# Side-chain swaps in a minibinder against AmmeMemoRadiSam system protein A

The target was AmmeMemoRadiSam system protein A from Glycomyces.

Target sequence: MRAVSHGPPTKSITGRRNSAEPTLRVRSANRRTGTGPAAHPAGRRSRAPRDPAGGAWDHRRMEPHLGPVLTALARSAVATSFGPKPPAAAELLADTPTALAEKAATFVTLERDGALRGCIGTLVALRPLGFDVVRNARLAARDPRMAPVRADEVPGLTFEVAVLTPAETVAVQDFSTLIEGLRPGEDGLTLKDREGRRATFLPSVWGHLHDPHRFVAALLRKGGWPRRLWAGDLRTAPWPAGLTAERYGTTVYTG

Starting minibinder: KKYRPYRFPPDVKILSPTPIAAEPDGSYYAWLFTSDGREIVVKNRPDGTVEQVADNFEEWLESD

All structures and outcomes here were computed rather than measured, and real binding may differ.

(1) The first mutant combined A21V and Y28S. Binder Ala21 had rested against target Phe201, and binder Tyr28 against target Phe107 and Leu123. Predicted affinity was lower than for the starting design, which was retained. The mutant could not be placed reliably on the target. Crowding by valine or loss of the aromatic ring could each have been responsible.

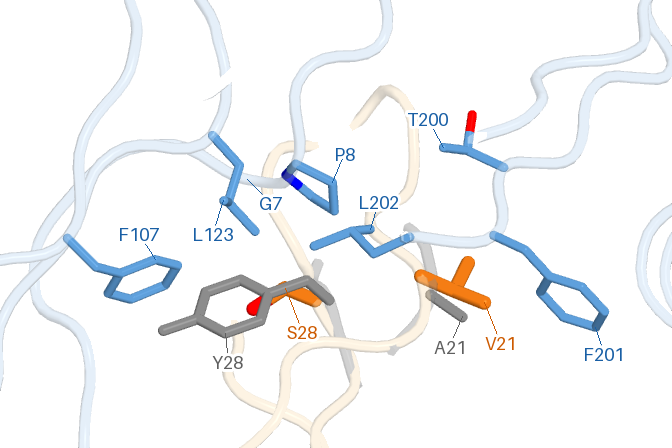
A21V and Y28S laid onto the earlier pose near target Phe107, Leu123 and Phe201, with old side chains gray, new ones orange and target residues blue. These views use one predicted model apiece and draw its polar contacts as dashes; the description keeps to bonds found in a majority of the models.

(2) T18H and G26S altered two binder strands, where Thr18 had grazed target Ser204 and Gly26 had made no lasting contact. Predicted affinity was essentially unchanged, and neither swap was kept. In a different pose, the histidine lay against target Ser204, while the new serine found no steady partner.

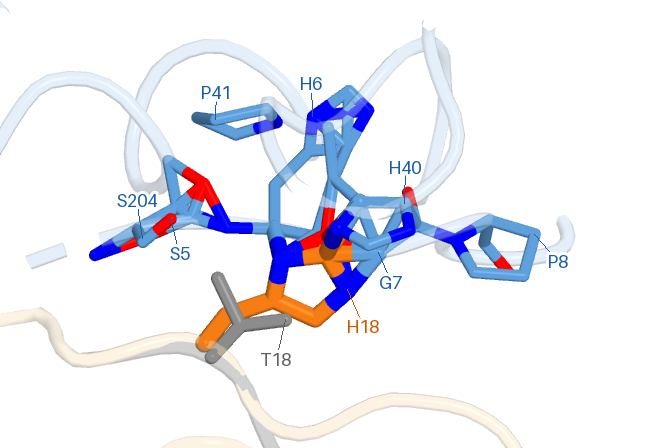
T18H near target Ser204, with the old binder laid onto the new pose.

(3) L61D replaced a leucine in the binder's helix that had touched target Leu209 and Ala218. The swap was predicted to diminish binding and was dropped. No dependable pose emerged, plausibly because a charged carboxylate is costly to bury against nonpolar side chains.

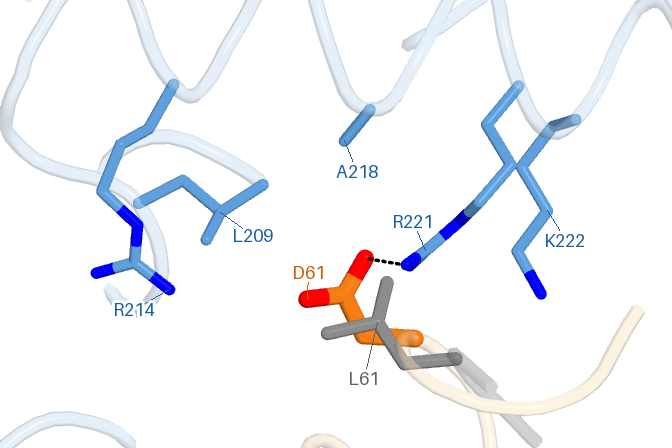
L61D beside target Leu209, Ala218 and Lys222.

(4) P17V changed a proline in the binder's first strand that had only brushed target Leu116. Predicted affinity was much higher, and this became the best design so far. The valine nestled against target Cys119 and Arg145. As the pose shifted, binder Tyr6 and Ile14 also reached target Arg145, and Ile14 met target Met146, although some contacts were lost, including its backbone hydrogen bond to target Leu116. Valine favors extended strands, and its branched side chain probably fitted this surface better than the proline ring.

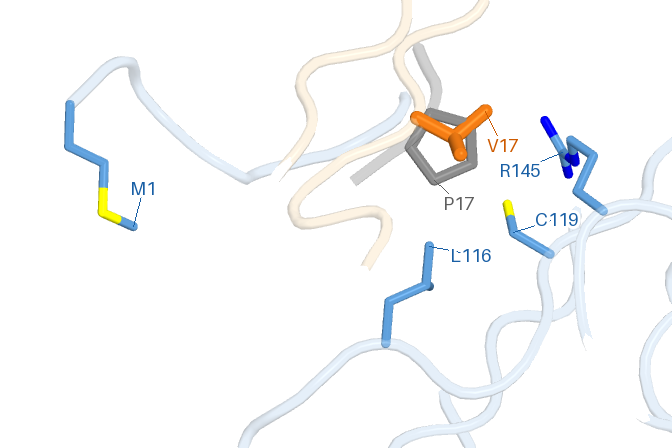
P17V with target Leu116, Cys119 and Arg145.

(5) In the binder's helix, F57M replaced a ring that had leaned on target His208 and Leu209. The mutant was level by the score with the best design so far and was set aside. Methionine touched target Val205 and His208 in a shifted pose, suggesting that a flexible hydrophobic chain could stand in for the ring.

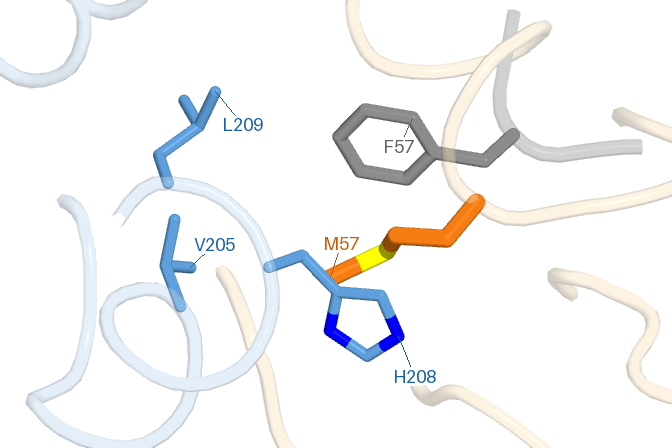
F57M among target Val205, His208 and Leu209.

(6) F8A shortened a binder loop residue that had no stable target contact in the best design so far. It was predicted to boost binding and was carried forward. The alanine formed a backbone-to-backbone hydrogen bond with target Arg145, so removing the bulky ring may have let the loop settle closer.

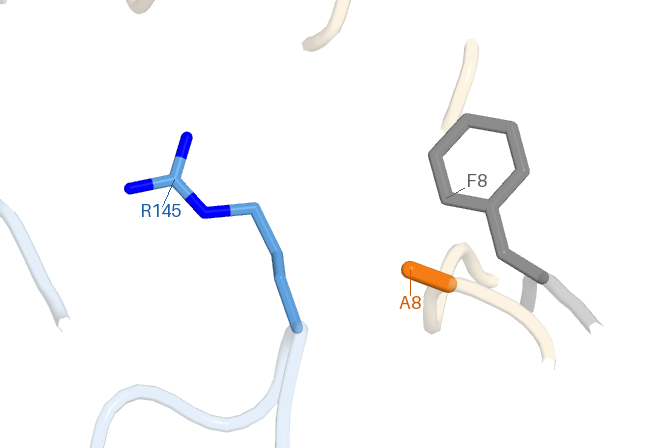
F8A next to target Arg145.

(7) The next swap was P19H. Binder Pro19 had sat against target Phe107 and Leu202, with its backbone hydrogen-bonded to target Ser204. The mutant was inferior by the score, so proline stayed. Histidine preserved that bond and the contact with target Phe107 but traded target Leu202 for Cys119, while binder Ile14 and Val17 lost hold of target Arg145. The compact proline probably seated the strand better.

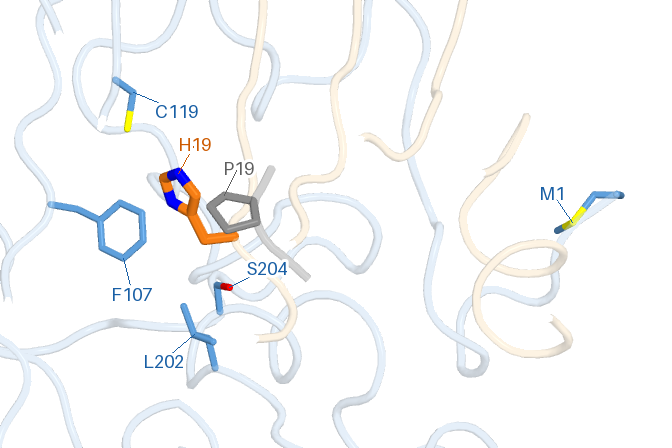
P19H with target Phe107, Cys119, Leu202 and Ser204.

(8) P19L changed the same proline, together with W60L in the helix. Binder Trp60 had lain against target Phe201 and Lys222, its backbone hydrogen-bonded to the lysine. Predicted affinity was far lower, and both swaps were discarded. The model gave no trustworthy placement. Leucine may have matched neither the proline's shape nor the tryptophan's broad surface, but the two effects could not be separated.

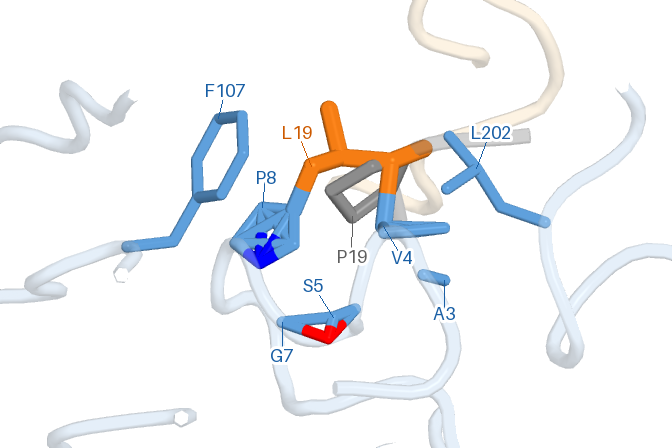
P19L near target Phe107 and Leu202.

(9) V17F was paired with D64M. Binder Val17 had contacted target Cys119 and Arg145, and the binder's terminal Asp64 had formed a salt bridge with target Lys222. The pair was predicted to diminish binding and was not adopted. Phenylalanine kept the valine's partners and added target Leu116, whereas methionine only skimmed target Arg221 and Lys222. Either the missing salt bridge or a shift caused by the larger ring might explain the result.

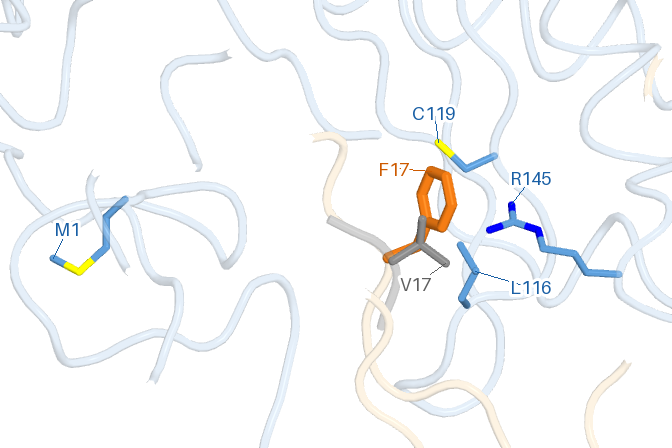
V17F beside target Leu116, Cys119 and Arg145.

(10) A21Y and N44Y put tyrosines on two binder strands, where Ala21 had touched target Phe201 and Asn44 had scarcely reached target Ile120 and Arg145. By the score this mutant was greatly inferior, and it was rejected. Yet binder Tyr21 spread across target Ala199, Thr200, Phe201, Leu219 and Lys222, and binder Tyr44 hydrogen-bonded to target Asp143 and Arg145. These richer contacts did not explain the loss, though accommodating the rings may have introduced strain.

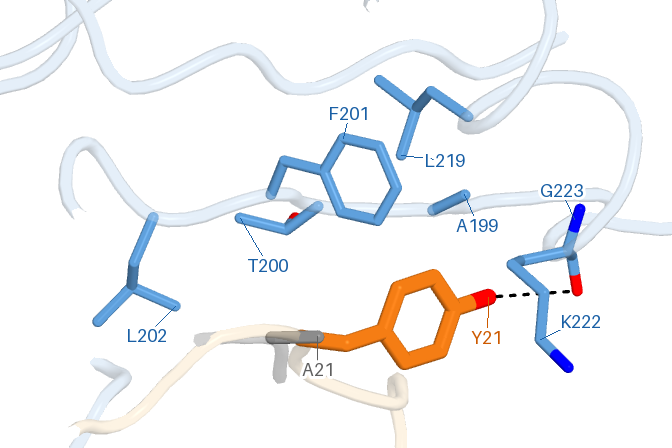
A21Y among target Thr200, Phe201, Leu219 and Lys222.

(11) I20R replaced a first-strand isoleucine that had paired its backbone with target Leu202 and rested its side chain on target Val205. The swap was predicted to diminish binding sharply, and isoleucine was retained. Arginine kept both contacts, so the penalty may have come from placing a charge on a hydrophobic patch.

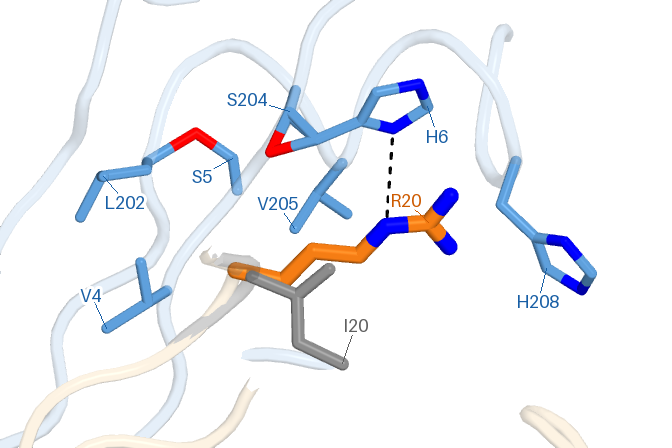
I20R with target Leu202, Val205 and His208.

(12) E62H changed a binder helix residue that had lain against target Arg221 and hydrogen-bonded to it through the backbone. Predicted affinity hardly moved, and the swap was left out. Histidine reproduced both interactions, implying that the negative charge mattered little here.

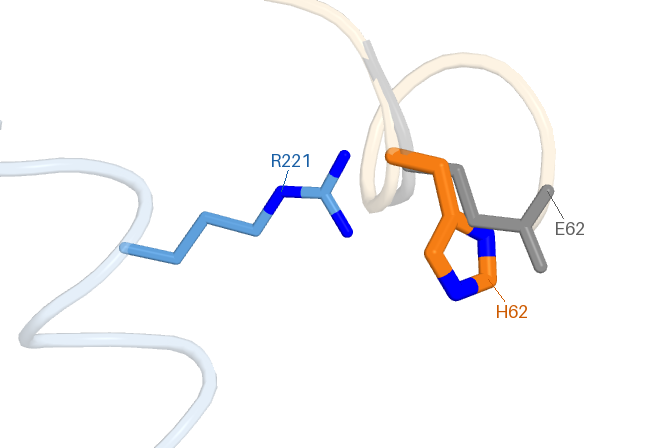
E62H next to target Arg221.

(13) T18N and F33K were made together. Binder Thr18 had lightly touched target Ser204, and binder Phe33, on the second strand, had no persistent target partner. The mutant was superior by the score and became the best design so far. Neither new residue added a contact, but binder Arg7 gained a hydrogen bond to the backbone of target Pro144, and binder Phe57 regained target Leu209. The benefit may have been indirect and could not be assigned to either swap.

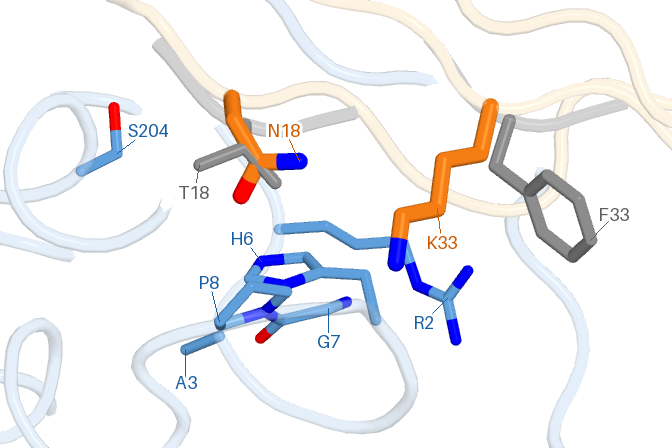
T18N and F33K with target His6, Gly7, Pro8 and Ser204.

(14) S16L and G48E altered binder strand residues that had just grazed target Leu116 and Pro144, respectively. Predicted binding stayed about the same, and neither was carried forward. The leucine made no steady contact, while the glutamate reached target Leu139, apparently without net benefit.

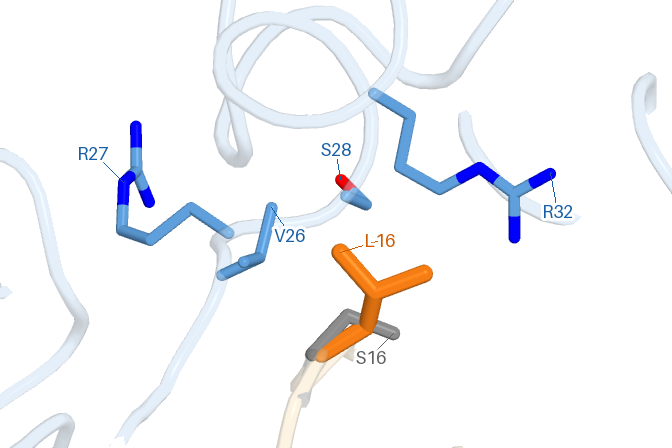
S16L near target Val26, Arg27 and Ser28, with the old binder laid onto the new pose.

(15) L15D replaced a first-strand leucine in marginal contact with target Leu116. Predicted affinity was lower, so leucine remained. Aspartate touched the same residue just as faintly, while binder Arg7 lost its bond to target Pro144. Aspartate is a poor strand former and may have unsettled this segment.

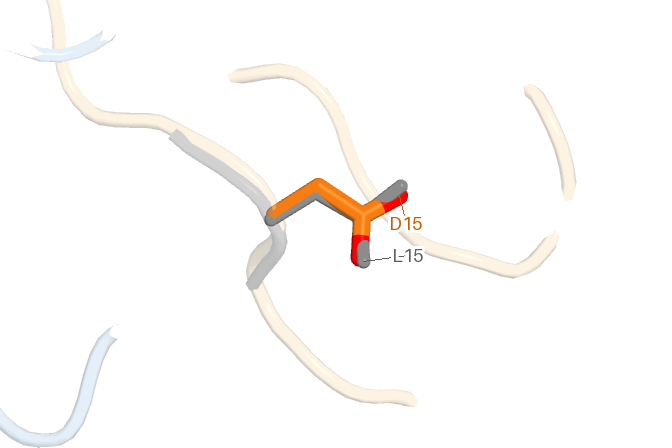
L15D, with the old binder laid onto the new pose and no target residue close enough to draw.

(16) K33G removed a binder side chain that had no steady contact with the target. The mutant was inferior by the score and was not kept. Glycine likewise found no partner, and the bond from binder Arg7 to target Pro144 disappeared. Added flexibility may have loosened the binder's sheet.

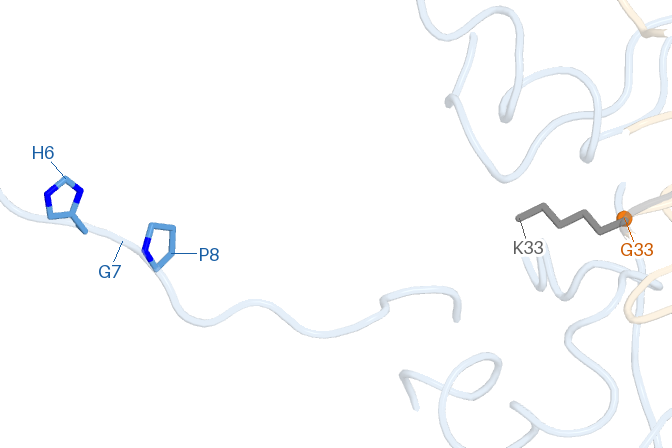
K33G near target His6, Gly7 and Pro8.

The best design overall was mutant 13, carrying F8A, P17V, T18N and F33K. Its interface was modelled with confidence, and its predicted affinity was far higher than that of the start.

Final sequence: KKYRPYRAPPDVKILSVNPIAAEPDGSYYAWLKTSDGREIVVKNRPDGTVEQVADNFEEWLESD

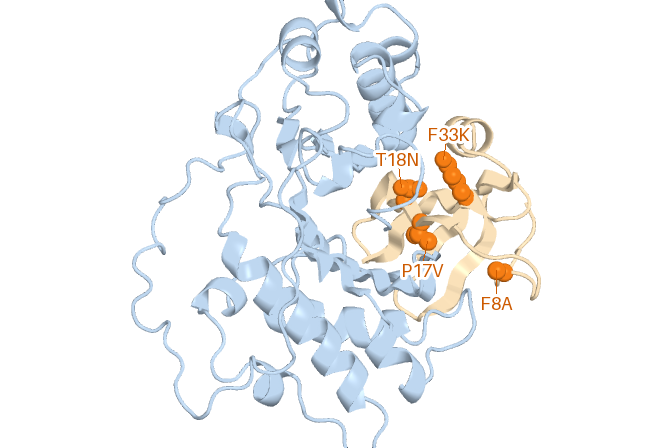
The final complex, with the target pale blue, the binder pale orange and side chains that differ from the start as orange spheres.

Taken together, the predictions favored a binder strand whose Ile20 and Ala22 paired with the backbone of target Leu202 and Thr200. Along it they preferred nonpolar residues of modest size: valine at 17 against target Cys119 and Arg145, proline at 19 against target Phe107, and isoleucine at 20 against target Val205. Alanine at binder position 8 suited the loop beside target Arg145. In the binder's helix, they favored leucine at 61 against target Leu209 and Ala218, and accepted phenylalanine or methionine at 57. Binder Tyr28, Trp60 and a small Ala21 also appeared worth keeping, although each was changed only in combination. The predictions disfavored charge at binder positions 20 and 61, histidine at 19, and poor strand formers at 15 and 33, and they did not reliably reward bulkier side chains for touching more of the target.